Mutations in an antibody Fv directed at a Flavobacteriaceae fibronectin type-III domain

The surface covered by the binder was a patch of beta strands and adjoining loops on a fibronectin type-III domain-containing protein from Flavobacteriaceae. It was largely polar, with threonines and charged side chains interspersed among aromatic and aliphatic ones. The binder was an antibody Fv of 220 residues. All structures and binding outcomes described here were computed, and none was tested by experiment.

Target sequence, possibly a single domain of the protein: MKRWILCLSLLCFSCDDITEVEDISEETLVVLAPVNDAVVITNNLTFTWEGVEAAETYHLQIATPNFASAVQIVKDTTLNTTSFATTLNNNSYQWRVRAEKSGYHTTYTTQNFRVEE

Starting design: VH: DVQLQESGPSLVKPSQTLSLTCSVTGDSIKRRMWSWIRKFPGNRLEYMGYVDGYDETSYNPSLKSRISITRDTSKNQYYLDLNSVTTEDTATYYCANYSGEYWGQGTLVTVSA VL: DIVLTQSPATLSVTPGNSVSLSCRASQSVSNILHWYQQKSHESPRLLIKFASESMSGIPSRFSGSGSGTDFTLSINSVETEDFGMYFCQQDDNSPYTFGGGTKLEIK

Here is the predicted structure of the unmutated complex.
């Protein structure tokens, strides 16, 4: 009876500390598509990522060829969805997305990709 | 209760730098995105740019060579510098959060010889 | 740059009547279009985000619709406090742009 019963009696400490959702900045956003170094064979793209539970919005950016040496920021937008569709010319790109809530935000999750239609 | 307030000169001479401060109270600027917008005579609004929580900026290409948006998180302030102004830069300047939920009251800046 | 064309430029209305304000984009902005009100000597006030999502505290008589290139702000039973300028704004792509505005005035 001994060790199993004691473990169960310790499962629930005060729930007050667990129910507070404070700062999402330490959460990591997971991208789904296009994955890093993808070659996309159509000019019509859909960008998708997993939602962050407490997030209110997402900020998505697309740069060519990349953000560090951008010739152009092609998209710079705030969304209330976990997907974004757009048309892109053939080129090399970098895209990134972060979750946002009440002035807090995650870091960007960044991927390289190329369009060859 | 978030409040934004613009401060700076109301008169700037041509070729000088227009420098404005936005003071933010009721929230920290550290991890949020902050914008400058201006309204010209005749009710035309222009989005000037923003700065994010990593000090990365996005500027309107029409202003890119002249504009700088910076922050001081220890003072909870962010700034607009617009170089080489002309009379065409006469406008009411607003600071706002990126989403447009909170705006300052606006400050009229006149560029005149 | 994406040009937002608002029509009409001026709309005269008797309080109690309903109006529709138009915003048309030069290219698709999906649903990434927002509506602002600006009364004389005041700062802009965000009414509607993402074409149709009302901000907290905005009277239910305000509603937005549309997607792509054609957007409408509707005001049912206009009240005297509603007179002023209305602007649409897109942030689908940089540079972000505003429409030229519609002035809503008493008839």
């Amino acid at each position: 009876m001994k060790r199993w019963i004691l473990c169960l009696s310790l499962l629930c400490f005060s729930c007050d500390d667990i129910t507070e959702v404070e700062d999402i900045s330490e959460e990591t956003l997971v991208v789904l598509a296009p994955v890093n170094d993808a070659v996309v064979i159509t000019n019509n793209l859909t960008f998708t990522w997993e939602g962050v539970e407490a997030a209110e919005t997402y900020h998505l950016q697309i740069a060519t060829p990349n953000f560090a040496s951008a010739v152009q920021i092609v998209k710079d937008t705030t969304l209330n969805t976990t997907s974004f569709a757009t048309t892109l010319n053939n080129n090399s790109y970098q895209w990134r997305v972060r979750a946002e809530k009440s002035g807090y935000h995650t870091t960007y999750t960044t991927q390289n990709f190329r369009v060859e239609e | 209760d978030v409040q934004l307030q613009e401060s700076g000169p109301s008169l700037v001479k041509p070729s000088q730098t227009l420098s404005l401060t936005c003071s933010v109270t009721g929230d920290s600027i550290k991890r949020r995105m902050w914008s400058w917008i201006r309204k010209f005579p005749g009710n035309r609004l222009e989005y000037m740019g923003y700065v994010d929580g990593y000090d990365e900026t996005s500027y309107n290409p029409s202003l890119k060579s002249r504009i700088s948006i910076t922050r001081d998180t220890s003072k909870n302030q962010y700034y607009l510098d617009l170089n080489s102004v002309t009379t065409e830069d006469t406008a009411t300047y607003y600071c706002a959060n990126y989403s447009g939920e909170y705006w300052g009251q606006g400050t009229l800046v006149t560029v005149s010889a | 740059d994406i040009v937002l064309t608002q029509s009409p430029a001026t709309l005269s209305v008797t309080p109690g009547n309903s109006v529709s304000l138009s915003c048309r984009a030069s290219q698709s902005v999906s649903n990434i279009l927002h509506w602002y009100q600006q009364k004389s000597h005041e700062s802009p006030r965000l009414l509607i985000k993402f074409a149709s999502e009302s901000m907290s505290g905005i009277p239910s008589r305000f509603s937005g619709s549309g997607s792509g290139t054609d957007f409408t702000l509707s005001i049912n039973s206009v009240e005297t406090e509603d007179f002023g300028m209305y602007f649409c704004q897109q942030d689908d792509n940089s540079p972000y742009t505003f429409g030229g505005g519609t002035k809503l005035e008493i008839k």

Binder residues carry the prefix H: for the heavy chain or L: for the light chain, and residues without a prefix belong to the target. Numbering is sequential along each chain and follows no antibody scheme. At each step a script mutated the best design so far, called the baseline.

In the starting model, the heavy chain laid CDR-H1 against H59 and the loop from S102 to Y104, while H:D52 and H:E56 in CDR-H2 formed salt bridges with R98 and R96, respectively. The light chain ran along the stretch from K75 to N80, and both chains hydrogen-bonded to D76.

In step 1, the predicted binding call for H:Y50H, in CDR-H2, was no change, and the baseline was kept. The tyrosine had hydrogen-bonded to Q61 and D76, whereas the shorter histidine made no lasting contact. H:S58 also lost its bond to D76, but H:M33 gained a backbone hydrogen bond with G103 and H:D52 came to rest against H105. These new contacts may have offset the losses.

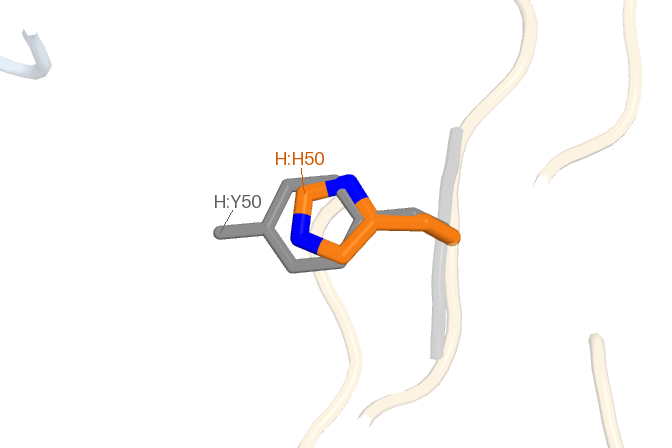
The site of H:Y50H, with the old side chain gray and the new one orange; target residues, blue in close-ups, are too distant to be drawn here. Dashes in these pictures mark polar contacts in a single prediction; some don't hold up in repeat predictions, and the text doesn't count them.

Step 2 introduced L:F50M in CDR-L2, which was predicted to make the Fv bind far worse and was discarded. The phenylalanine had lain against T78, L79 and N80, and with methionine the Fv could not be placed reliably on the target. A flexible chain probably could not replace the broad, rigid surface of the ring.

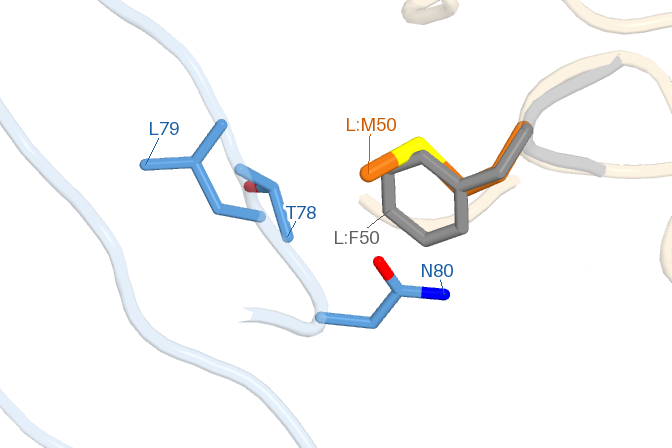
L:F50M beside target residues T78, L79 and N80.

Step 3 combined H:Y54G, L:I32P and L:Y96D, which lowered predicted affinity and were not retained. H:Y54 had rested on H105 and T107, L:I32 had touched L79, and L:Y96 had bonded to the side chain and backbone of D76. No dependable complex emerged. Lost packing, a proline constraining CDR-L1 and a negative charge beside D76 were all plausible causes, but they could not be separated.

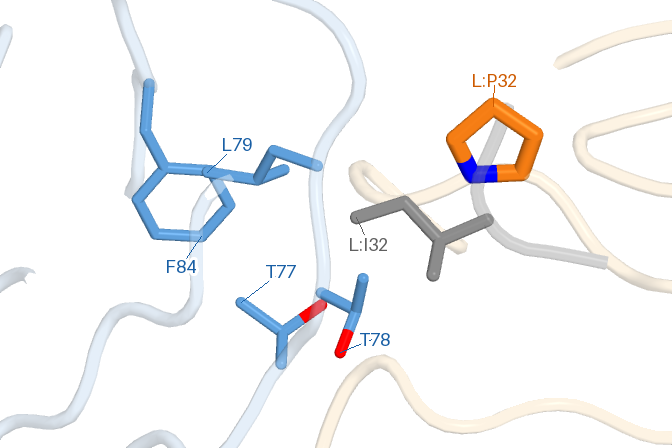
L:I32P with target residues T77, T78, L79 and F84.

In the presence of H:M33F, L:S94T and L:Y96W, tested in step 4, modelled binding appeared greatly diminished, and the baseline stood. H:M33 had packed against H59, while L:S94 grazed D76 and L:Y96 bonded to it. The variant had no well-defined binding position. Each mutation added bulk and the tryptophan lacked the tyrosine hydroxyl, suggesting crowding or lost hydrogen bonding.

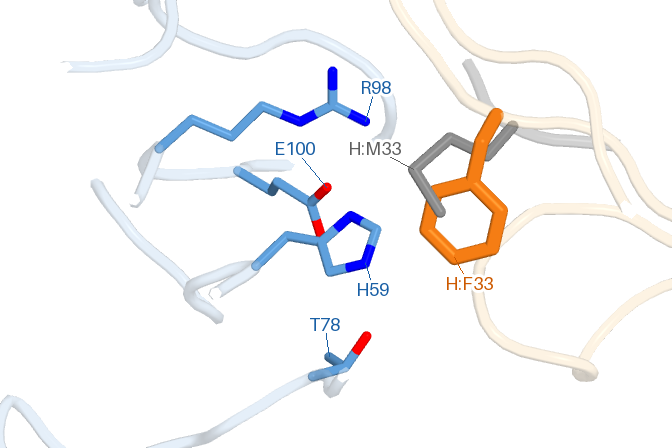
H:M33F with target residues H59, T78, R98 and E100.

For H:D52E, L:N93Q and L:Y96R in step 5, the computed call was a large loss, and the set was dropped. The original residues had engaged R98, K75 and D76, respectively, and the new contacts could not be established. Glutamate kept the charge facing R98 and arginine might have paired with D76, so charge matching alone was apparently insufficient when side-chain length and shape changed.

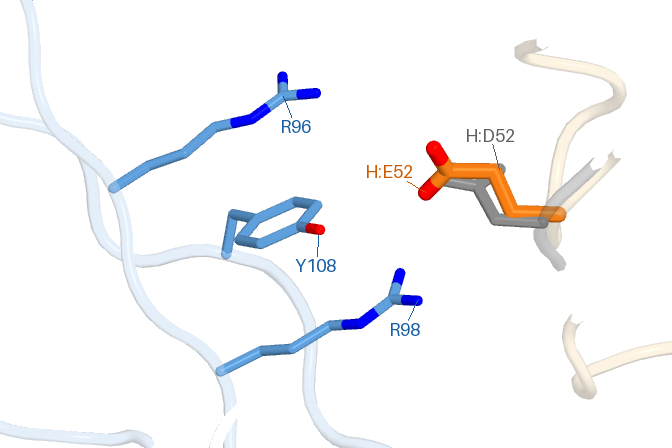
H:D52E near target residues R96, R98 and Y108.

Step 6 tested L:D92E in CDR-L3, which was predicted to make the Fv bind far better and became the baseline. The aspartate had formed a salt bridge with K75. The glutamate, longer by one methylene, instead hydrogen-bonded to T77 through both side chain and backbone, and its backbone paired with that of T78. Elsewhere, H:R31 gained a salt bridge with D23 and H:M33 a backbone bond with G103, while H:S58 lost its bond to D76 and H:Y98 loosened from H59 and T78. H:Y50 and L:Y96 were left with only glancing contacts. The gain may therefore have come from a wider resettling of the interface, with CDR-L3 fitted against the threonines of the target strand.

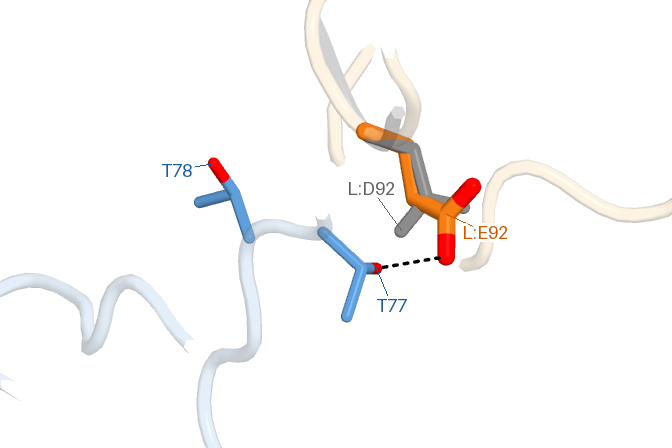
L:D92E beside target residues T77 and T78.

Step 7 brought together H:Y50H, H:Y54W and H:Y98F, which left predicted affinity about unchanged and were not adopted. H:50 and H:98 made only marginal contact before and after. The tryptophan kept the packing on H105 and T107 and reached S25, and H:S99 met S102, but the H:R31 salt bridge with D23 and an L:S94 bond to D76 disappeared. Added packing seemed to balance lost polar contacts.

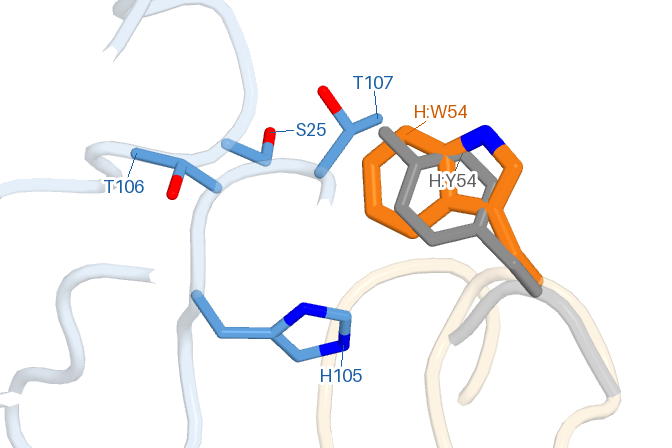
H:Y54W with target residues S25, H105, T106 and T107.

With H:E56W and L:E92Q in step 8, modelled binding appeared essentially unaffected, so the baseline remained. The tryptophan exchanged the R96 salt bridge for packing on Q61. The glutamine lost the bonds to T77 but kept the backbone pairing with T78, and CDR-L1 gained contacts with L79 and N80. Because glutamine matches glutamate in length, reach may have mattered more than charge at L:92, although the accompanying mutation left this uncertain.

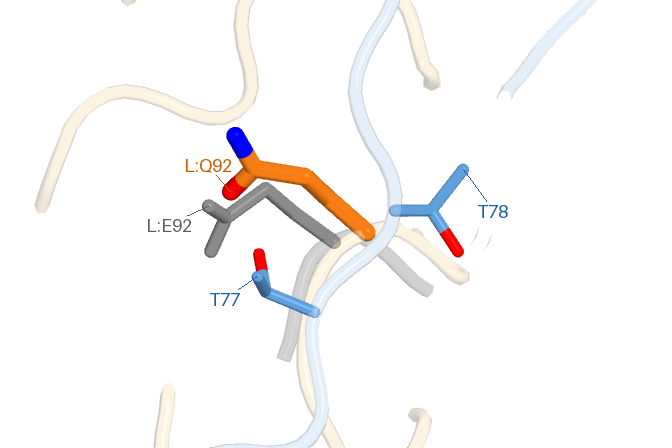
L:E92Q beside target residues T77 and T78.

In step 9, the predicted call for H:Y54M, L:F50T and L:Y96W was a loss, and none was kept. The methionine held T107 but no longer covered H105, and the small threonine lost the contact that L:F50 had made with T57 in this baseline. The tryptophan gained packing on H59, which apparently did not make up for the removal of aromatic rings elsewhere.

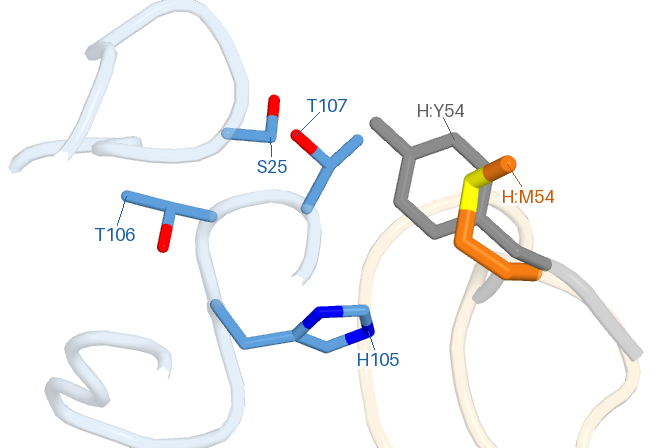
H:Y54M with target residues S25, H105, T106 and T107.

Step 10 changed only CDR-H1, where H:R32Y was predicted to make the Fv bind worse and was rejected. The tyrosine preserved the arginine's hydrogen bond to the S102 backbone and its packing on G103 and Y104, and it added packing on S102. The contacts thus did not explain the decline. Loss of the positive charge was one possibility.

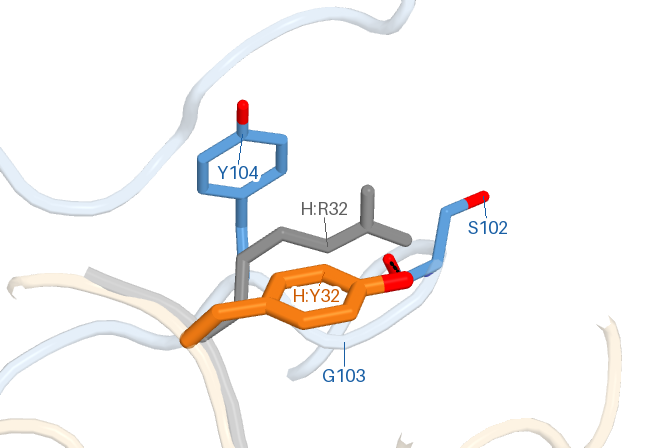
H:R32Y against target residues S102, G103 and Y104.

In step 11, H:Y50W sharply lowered predicted affinity and was discarded. The tyrosine had only brushed H59, R98 and Y108, whereas the tryptophan pressed against H59. H:S58 and H:Y98 recovered their bonds to D76 and T78, but H:M33 lost its hold on E100 and G103. Since the smaller histidine had been tolerated here, the bulky indole may have pushed the neighbouring CDR-H1 out of place.

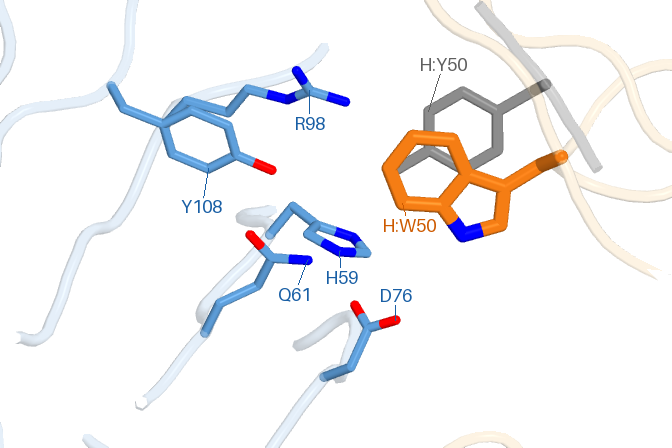
H:Y50W among target residues H59, Q61, D76, R98 and Y108.

With H:D52Y and L:Y96W in step 12, computed binding appeared much diminished, and the baseline was unchanged. H:D52 had paired with R98 and packed against H105, while L:Y96 had made only faint contact with H59 and T78. No reliable arrangement was found for the variant. Replacing the acid with a large neutral ring was a plausible cause, but the tryptophan could also have contributed.

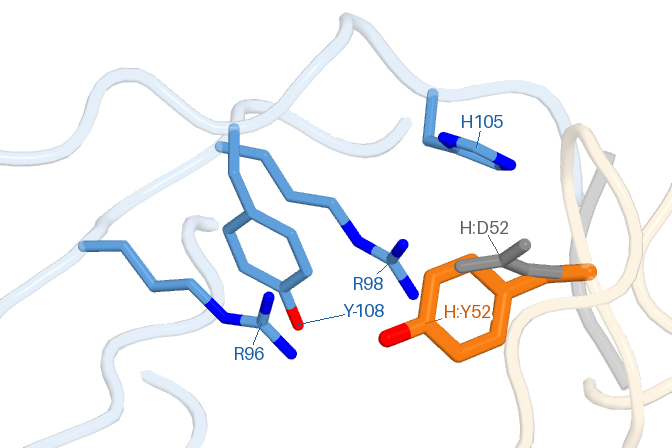
H:D52Y near target residues R96, R98, H105 and Y108.

The predicted call for step 13, comprising H:E56Y, L:N31E and L:Y96F, was a large loss, and the mutations were set aside. They removed the acid paired with R96, the amide bonded to N80 and the hydroxyl of a lightly engaged tyrosine. The resulting complex was too uncertain to interpret. The R96 salt bridge had been lost without net cost in step 8, so its removal alone seemed an unlikely explanation.

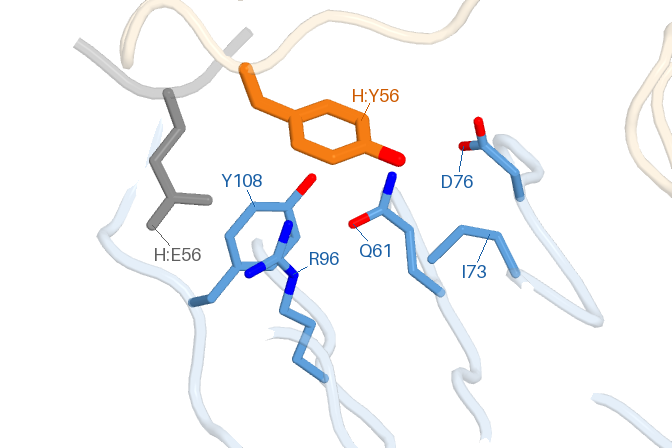
H:E56Y with target residues Q61, I73, D76, R96 and Y108.

Step 14 paired H:Y54D with L:D91H, which were predicted to make the Fv bind better, and both entered the baseline. The aspartate gave up most of the tyrosine's packing on H105 and T107, and the histidine retained the hydrogen bond from the L:91 backbone to T78. L:I32 regained contact with L79, while L:S94 lost its bond to D76. These changes did not clearly account for the gain. Removing an acid from CDR-L3 and adding one to the loop facing R96 and R98 may have improved the charge match, but neither mutation was tested alone.

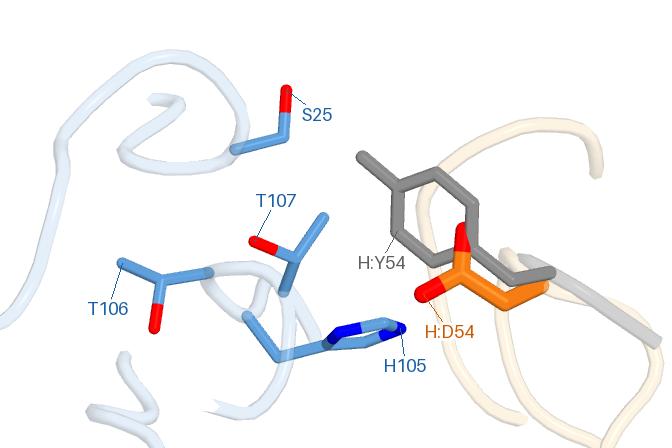
H:Y54D with target residues S25, H105, T106 and T107.

Step 15 combined H:R32Y, H:D52T and L:N93L, which greatly lowered predicted affinity and were not carried forward. H:R32 had held the loop from S102 to Y104, H:D52 had engaged R98 and H105, and L:N93 had skimmed D76 and T77. The variant could not be positioned with confidence. H:R32Y had already been unfavourable alone, and losing the charge opposite R98 probably added to the cost.

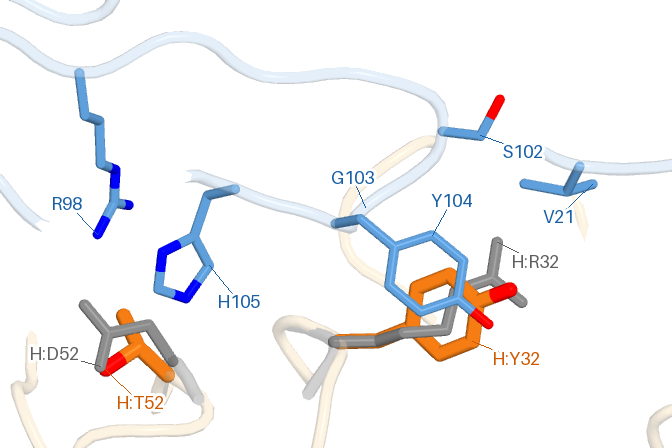
H:R32Y and H:D52T with target residues V21, R98 and S102 to H105.

In the presence of H:G53S, H:Y98K and L:S30L in step 16, modelled binding appeared enhanced, and this variant became the baseline. The serine bonded to H105 through its side chain, where glycine had used its backbone. In CDR-H3, lysine replaced a loosely engaged tyrosine and hydrogen-bonded to T78. In CDR-L1, leucine packed against F84, whereas serine had only grazed N80. The Fv also shifted, restoring the contacts of H:M33 with H59 and H:Y50 with D76, while H:R31 left S25 and E26 for G103 and H:R32 lost its bond to S102. Each new side chain found a chemically suitable partner, so the credit could not be assigned to any one.

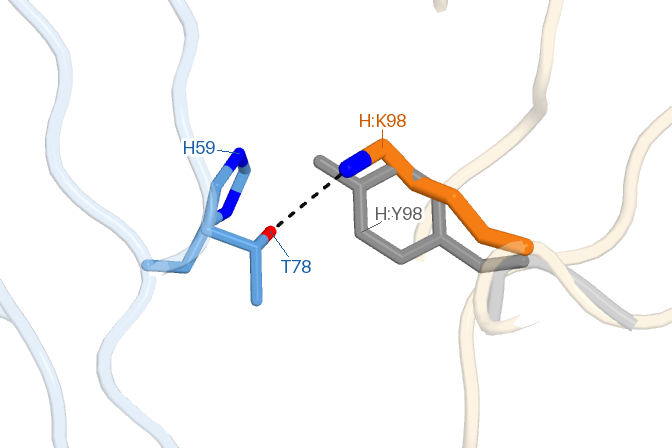
H:Y98K beside target residues H59 and T78.

In step 17, the computed call for H:R31T was a large loss, and the arginine was retained. It had lain against G103 and Y104, whereas the threonine touched S25 and Y104. The Fv moved, and although H:R32 gained contacts with Y104, H:M33 left H59 for E100 and H:Y50 released D76. The long, charged side chain may have helped maintain an orientation on which those contacts depended.

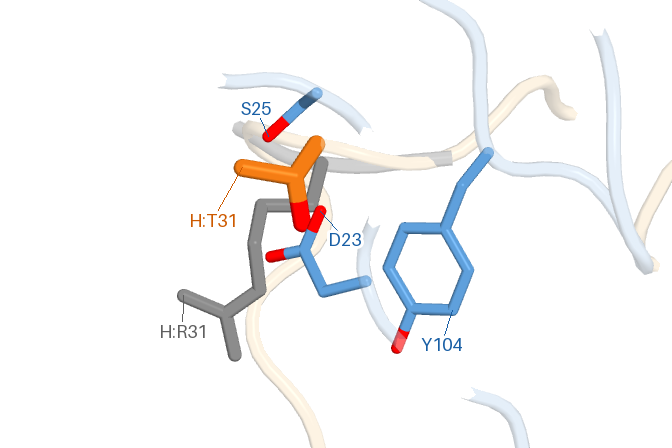
H:R31T with target residues D23, S25 and Y104.

The best design overall was that of step 16, carrying H:G53S, H:Y54D, H:Y98K, L:S30L, L:D91H and L:D92E. It was predicted to bind far better than the starting Fv, and its interface was modelled with confidence.

Final design: VH: DVQLQESGPSLVKPSQTLSLTCSVTGDSIKRRMWSWIRKFPGNRLEYMGYVDSDDETSYNPSLKSRISITRDTSKNQYYLDLNSVTTEDTATYYCANKSGEYWGQGTLVTVSA VL: DIVLTQSPATLSVTPGNSVSLSCRASQSVLNILHWYQQKSHESPRLLIKFASESMSGIPSRFSGSGSGTDFTLSINSVETEDFGMYFCQQHENSPYTFGGGTKLEIK

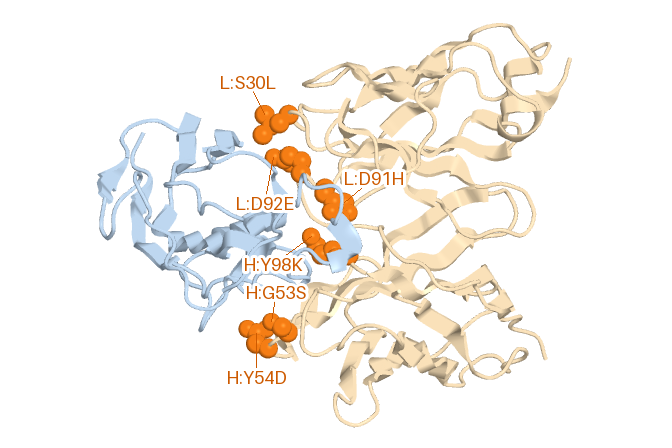
The whole final complex, with the target pale blue, the binder pale orange and the side chains that differ from the start as orange spheres.

Taken together, the predictions favoured a light chain that followed the target from V74 to N80 with hydrogen bonds, flanked by hydrophobic packing. Glutamate at L:92 gave the only gain traced to a single mutation, and in the final model it formed a salt bridge with K75, bonded to T77 through its backbone and lay against F84. Beside it, the models favoured an aromatic ring at L:50 over T57 and T78 to N80, with aliphatic side chains at L:30 and L:32 on F84 and L79. Tyrosine at L:96 bonded to D76, and every variant that replaced it fared worse, although all carried other mutations.

On the heavy chain, the predictions favoured arginines at H:31 and H:32 against the loop around G103, and a short acid at H:52 opposite R98, the latter inferred only from combined mutations. Polar side chains at H:53 and H:98 suited H105 and T78, while H:54 did not require a ring. The changes to avoid were tryptophan at H:50, removal of the L:50 ring, and replacement of the CDR-H1 arginines, H:D52 or L:Y96. On this largely polar surface, well-placed hydrogen bonds and charges appeared to serve predicted binding better than added aromatic bulk.